Reading a minibinder interface on a PqqD family chaperone

An arginine at the end of a strand, with binder side chains gathered around it, is the landmark of this site. The target is a PqqD family peptide modification chaperone from a Myxococcales bacterium, and the binder has 93 residues. All structures and binding outcomes here come from a model; none was measured.

Target: MSDSPVPIPVPGSRVVSRVIDGRALLLDAGQDRIERLNDVGSFIWGLIRERRHGADALAAAVVAEFEVAEAEARADVQAFLDELEARGMVRYA

Starting binder: MSKKKEYKYFNLESEEEDEDLESFVDRFMYEFGLKNFKELEKFLEDAITEEAFYELKKKKGIKISKRQYKFLIDLLEMLKEALEAEEEEEEEQ

Backbone model:
Amino acid sequence: MSDSPVPIPVPGSRVVSRVIDGRALLLDAGQDRIERLNDVGSFIWGLIRERRHGADALAAAVVAEFEVAEAEARADVQAFLDELEARGMVRYA
Amino acid sequence: MSKKKEYKYFNLESEEEDEDLESFVDRFMYEFGLKNFKELEKFLEDAITEEAFYELKKKKGIKISKRQYKFLIDLLEMLKEALEAEEEEEEEQ
Repeated sequence: MSDSPVPIPVPGSRVVSRVIDGRALLLDAGQDRIERLNDVGSFIWGLIRERRHGADALAAAVVAEFEVAEAEARADVQAFLDELEARGMVRYA
Repeated sequence: MSKKKEYKYFNLESEEEDEDLESFVDRFMYEFGLKNFKELEKFLEDAITEEAFYELKKKKGIKISKRQYKFLIDLLEMLKEALEAEEEEEEEQ
């Protein structure tokens, strides 16, 4: 049973990232794709790189750090993860 | 501009007064006729020393700020890392 009940997003296998001017920049040379995240996205990306936080944990961290409503954070975090996955920046191990 | 919800944690162009980094990369590649990140990496390896950078500005007449120059240094290192990761995946296949 390799799948846990909680999916864990991790960086895509080809993705290189750095914090530049306080915000994360994500690069995939295979796609010739570069993406820049804002402050909240960069915070989430830092947690994604730890390879141990599911969507609910990410949302809880956003609530604690940015004083936003929990329901809003849950919805927005999930939409963000879906978009990162669609762009190849995130995969689920 | 597409839907705002789809871009919530990505960097928005309207959040910066200066040219955003993604747009700068696009402009840089167009101005130098670079078609992909592999060509960009090779170009930057030849050009990114401070002295070579000043000669590049003089010869091409291109405006590159100190912030953009610092970013190009970081970008070169990211490109080198990303291209190495891509080569490793290809060998494993």

That arginine is target R36. An early binder loop runs past it and places Y9 and F10 against the target's helices, while binder helix 4 lies across the target's strands. Every edit is to the binder, and each design is compared with the working design, the best so far.

Design 1. What does V25Y/R67H/E89Y do to the starting binder? V25 grazes target I34, R67 pairs with target D21 but lies near the like-charged R36, and E89 touches target R14 and hydrogen-bonds to S13.

Result: The combination is predicted to be helpful and becomes the working design. Y25 rests against target I34, H67 hydrogen-bonds to D21, and Y89 lies on R14. Fuller packing and less charge repulsion may both contribute, but no edit can be credited alone.

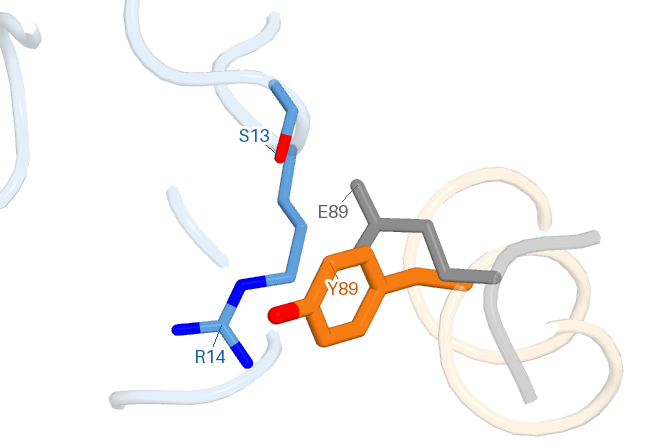
E89Y beside target S13 and R14, with the old side chain gray, the new one orange and target residues blue. Only one of the repeated predictions is pictured each time, with dashes for its possible hydrogen bonds; the discussion ignores those that don't recur across predictions.

Design 2. E22, in helix 1, sits near the target's negative E35. What follows from E22V?

Result: The calculation favors it, and V22 joins the working design. Valine contacts target R36. The likely benefit is that a repelling charge gives way to a nonpolar group, which can lie against the arginine's hydrocarbon stem.

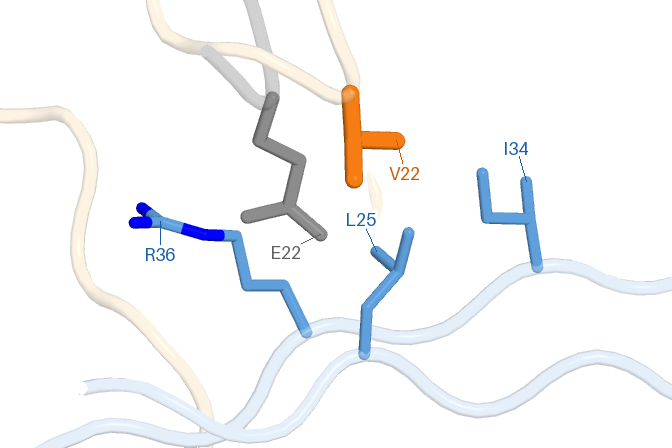
E22V with target L25, I34 and R36.

Design 3. How does F10S/L21D/Y25V fare? F10 nestles among target L37, F80, E83, L84 and R87, while L21 touches target R36 and Y25 touches I34.

Result: This set is predicted to be harmful. The binder shifts, S10 finds no lasting partner, and V25 only skims target I34. D21 of the binder forms a salt bridge with target R36, which probably cannot repay the loss of both aromatic rings.

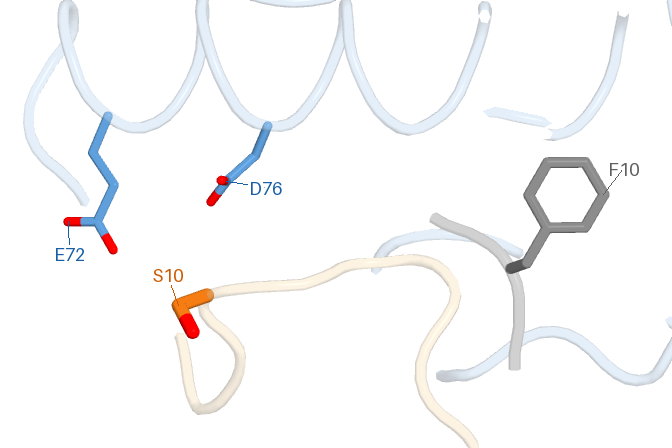
F10S with target E72 and D76, the old binder overlaid on the new pose.

Design 4. Consider K5N/E16S/F37W. K5 has no steady partner, E16 pairs with target R23, and F37 in helix 2 covers target L27, D28, A29, D32 and R33. What happens?

Result: The design is disfavored by the calculation. N5 stays free, S16 gives up the salt bridge, and W37 keeps the old ring's partners. The lost charge pair may be responsible, or the larger ring may loosen nearby packing, since binder L79 and A82 leave target L27.

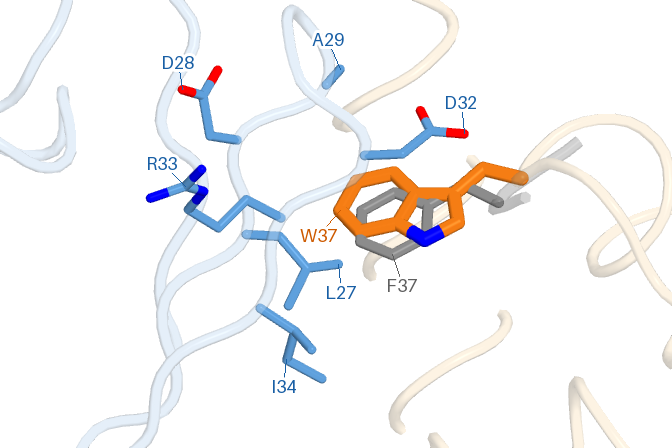
F37W with target L27, D28, A29, D32, R33 and I34.

Design 5. E6, in the early loop, makes no lasting target contact. Does E6Q matter?

Result: The edit is predicted to be harmless but brings no gain, so E6 stays. Q6 merely brushes target R87, suggesting a peripheral position.

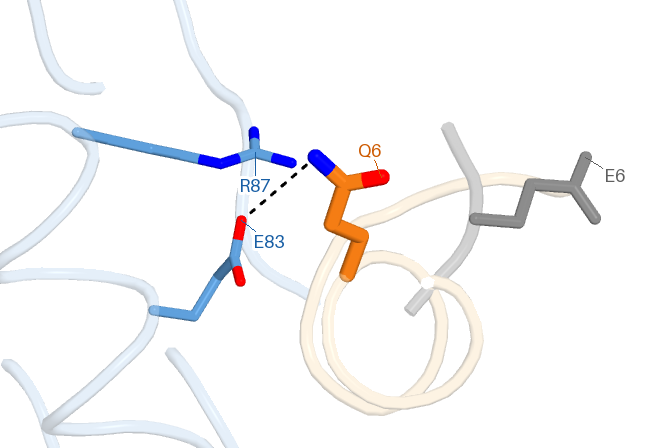
E6Q near target E83 and R87, the old binder overlaid on the new pose.

Design 6. L21 lies against target R36, E77 pairs with target R18, and E86 touches target A29 and G30. What comes of L21T/E77S/E86M?

Result: The calculation disfavors the trio. T21 hydrogen-bonds to target R36, S77 does so to R18, and M86 adds R14 to the old contacts. Removing negative charges from an arginine-rich surface may cost more than these contacts return.

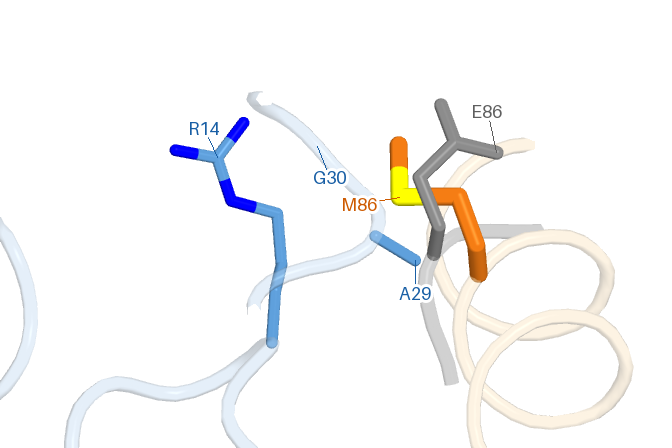
E86M with target R14, A29 and G30.

Design 7. What about Y7A/F37L/F71E? Y7 touches target E83, F37 covers the stretch around target A29, and F71 rests on target I20 and L25.

Result: These edits are predicted to be very harmful. A7 only grazes target R87. L37 holds target D32 and reaches I34, but leaves L27, D28, A29 and R33. E71 brings a charge against nonpolar target I20 and near negative D21, a plausible part of the penalty.

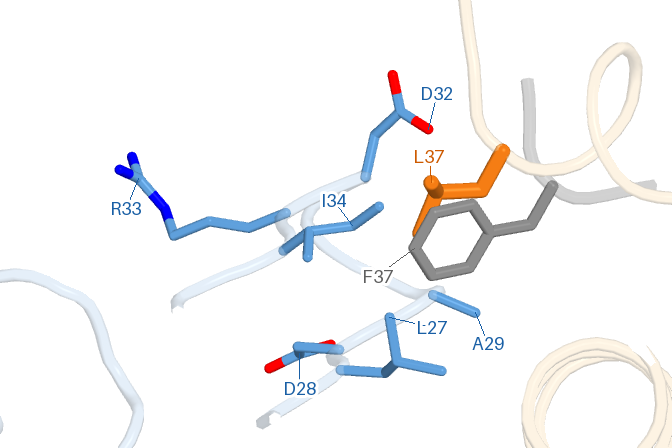
F37L with target L27, D28, A29, D32, R33 and I34.

Design 8. M78, in helix 4, spreads over target V16, S17, R18, L25 and L27. What is the effect of M78T?

Result: Threonine is disfavored by the calculation. It reaches only target L27. Methionine's long, flexible chain probably covers this strand surface in a way that a short polar one cannot.

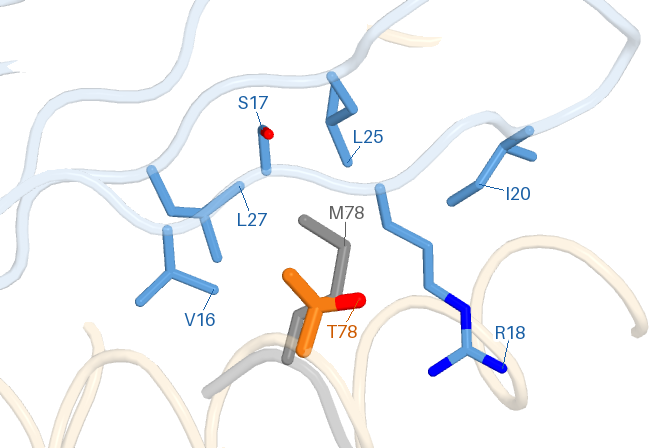
M78T with target V16, S17, R18, I20, L25 and L27.

Design 9. Along helix 4, L75 touches target L27, E86 touches A29 and G30, and Y89 touches R14. How does L75F/E86S/Y89L compare?

Result: The calculation strongly disfavors it. F75 extends to target L25 and I34, while binder L79 loses target L27. S86 keeps only target A29, and L89 stays on R14. The new ring may crowd its neighbor, though the other edits could share the blame.

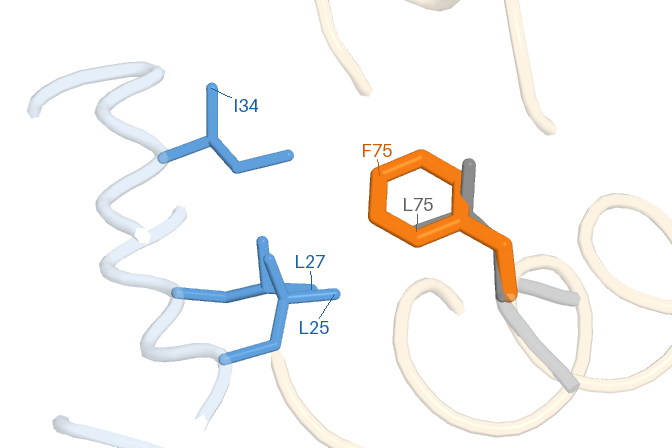
L75F with target L25, L27 and I34.

Design 10. L79 also leans on target L27. What does L79F do?

Result: On its own, this edit is predicted to be very harmful. F79 meets target A29 instead of L27, binder F37 loses target D28 and R33, and binder L21 loses target R36. The ring seems too bulky for this spot and disturbs the packing around it.

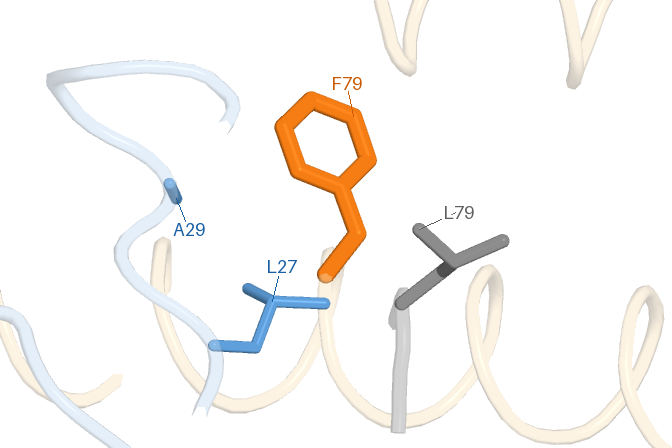
L79F with target L27 and A29.

Design 11. Take M78V/A85Q/Y89E, where M78 spans the target's strands, A85 skims target R14 and V16, and Y89 lies on R14. Which way does it go?

Result: It is heavily disfavored by the calculation. V78 retains only target R18 and L27. Q85 touches target V16 and hydrogen-bonds to the S13 backbone, and E89 touches R14 without a salt bridge. Reduced nonpolar coverage along helix 4 is a possible cause.

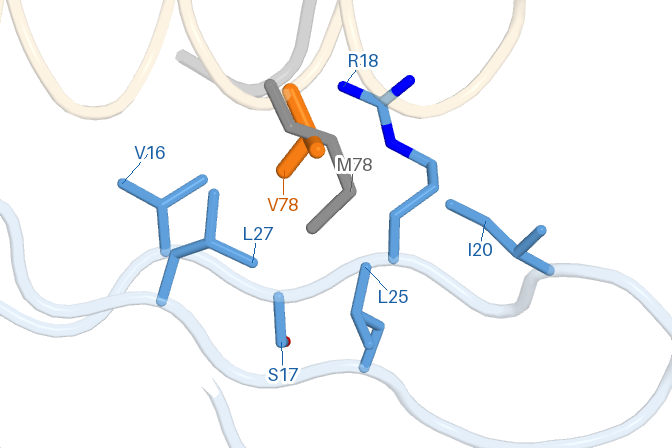
M78V with target V16, S17, R18, I20, L25 and L27.

Design 12. L83 is only just in contact with target A29. What changes with L83F?

Result: The edit is predicted to be harmful. F83 settles on target A29, but binder E86 loses that residue and binder A82 loses target L27. The ring appears to gain its contact at its neighbors' expense.

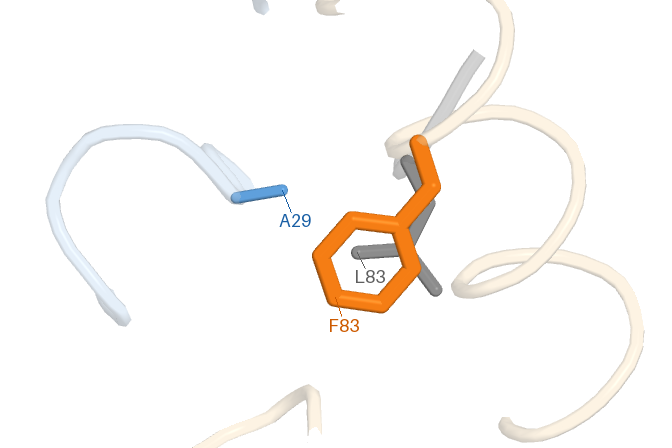
L83F with target A29.

Design 13. K4 has no steady partner, L21 touches target R36, and Y89 touches target R14. What is expected of K4R/L21F/Y89Q?

Result: The calculation disfavors this set by a wide margin. R4 hydrogen-bonds to the target backbone at V63, F66 and V68, F21 adds target I20 and D21, and Q89 hydrogen-bonds to R14. These gains do not explain the outcome. A possible clue is that binder K8 loses target E72 and binder Y9 loses target V77.

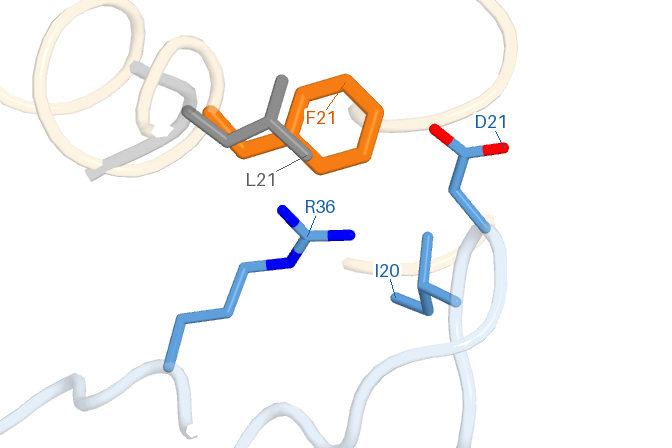
L21F with target I20, D21 and R36.

Design 14. I62 sits in a binder loop with no lasting target contact. What does I62V change?

Result: It is predicted to be harmless, with no advantage, and is not kept. Valine makes no contact either, which probably explains the indifference.

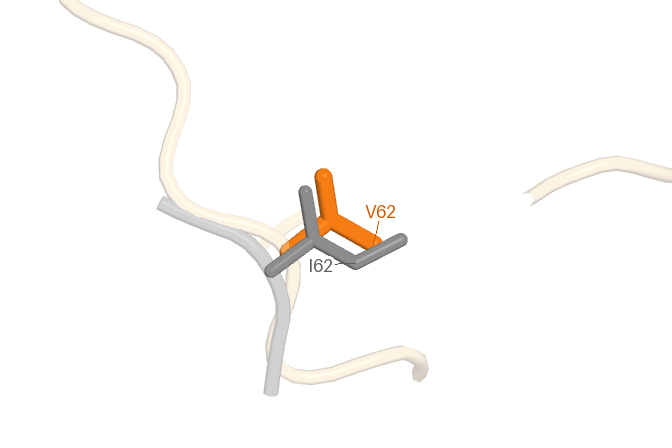
I62V, with no target residue near enough to draw.

Design 15. How is F37I/D74N/E86Q judged? F37 covers the stretch around target A29, D74 skims target R18 and I20, and E86 touches target A29 and G30.

Result: The prediction is that it is very harmful. I37 loses target D28 and R33, N74 rests on I20, and Q86 leaves A29 while hydrogen-bonding to R14 and the G30 backbone. The missing ring and the missing negative charges are both plausible costs.

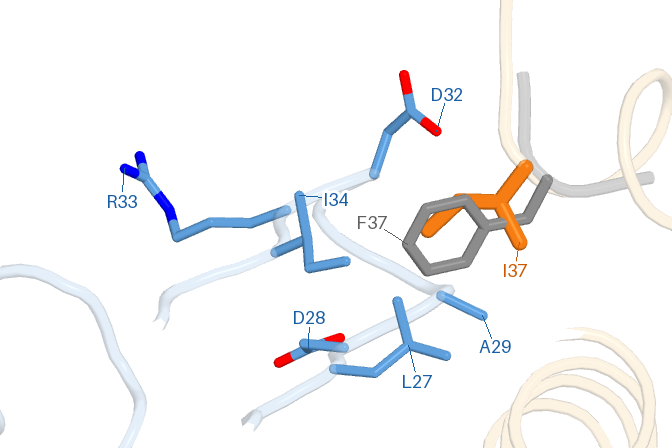
F37I with target L27, D28, A29, D32, R33 and I34.

Design 16. Y7 touches target E83, N11 hydrogen-bonds to target R23 and the R36 backbone, and M78 spans the strands. What does Y7A/N11E/M78V yield?

Result: Together the edits are predicted to be harmless, and the working design stands. A7 loses contact, and V78 again reaches only target R18 and L27. E11 keeps the backbone bond and forms salt bridges with target R23 and R36. These may offset the lost packing, or valine may cost little; the design cannot tell these apart.

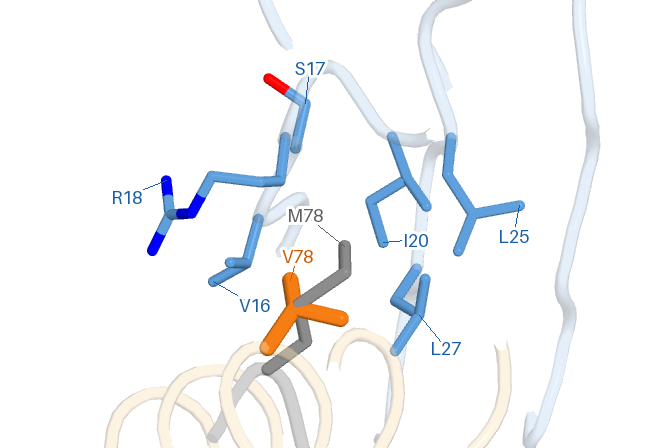
M78V with target V16, S17, R18, I20, L25 and L27.

Design 17. E86 lies against target A29 and G30. What does E86I do alone?

Result: Isoleucine is disfavored by the calculation. It touches target R14 and A29 but not G30, and binder A82 loses target L27. Every replacement tried here removes a negative charge near target R14, which may matter even without a direct salt bridge.

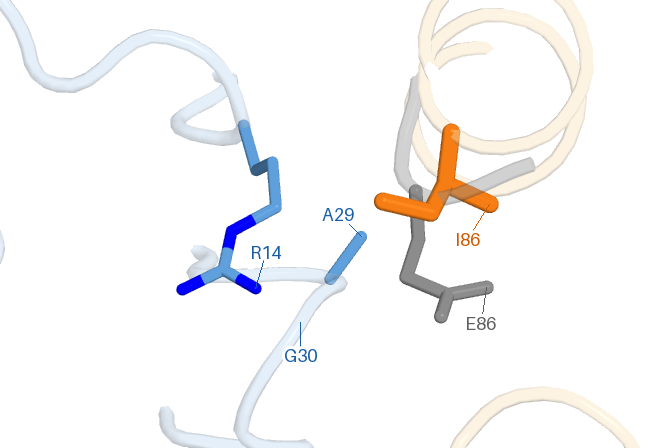
E86I with target R14, A29 and G30.

The best design overall is design 2, carrying E22V/V25Y/R67H/E89Y. The calculation strongly favors it over the start, and its predicted interface is confident.

Final binder: MSKKKEYKYFNLESEEEDEDLVSFYDRFMYEFGLKNFKELEKFLEDAITEEAFYELKKKKGIKISKHQYKFLIDLLEMLKEALEAEEEYEEEQ

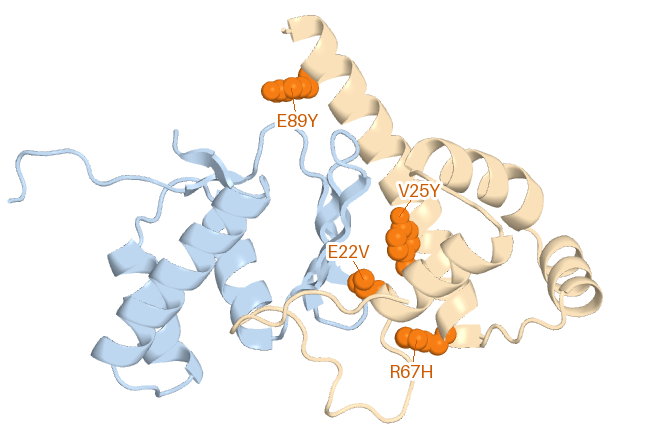
The final complex, with the target pale blue, the binder pale orange and side chains that differ from the start as orange spheres.

What does this target want? The predictions favor a loop that forms backbone hydrogen bonds with target R36 and N38 and sets aromatic Y9 and F10 against the helical surface around target F80, although Y9 was never varied. On the strands they favor nonpolar cover around target L27: a long methionine at binder position 78, leucine at 79 and, on evidence from combined edits only, leucine at 75 and phenylalanine at 37 and 71.

Around this core, the favored design places glutamates at 16, 77 and 81 opposite target R23 and R18, keeps E86, and uses a small nonpolar residue at 22. Y25, H67 and Y89 are supported as a group. The predictions argue against phenylalanine at 79 or 83, threonine at 78, isoleucine at 86, and negative charges close to target E35 or, less certainly, D21. Extra contacts alone are a poor guide, especially when they displace existing ones.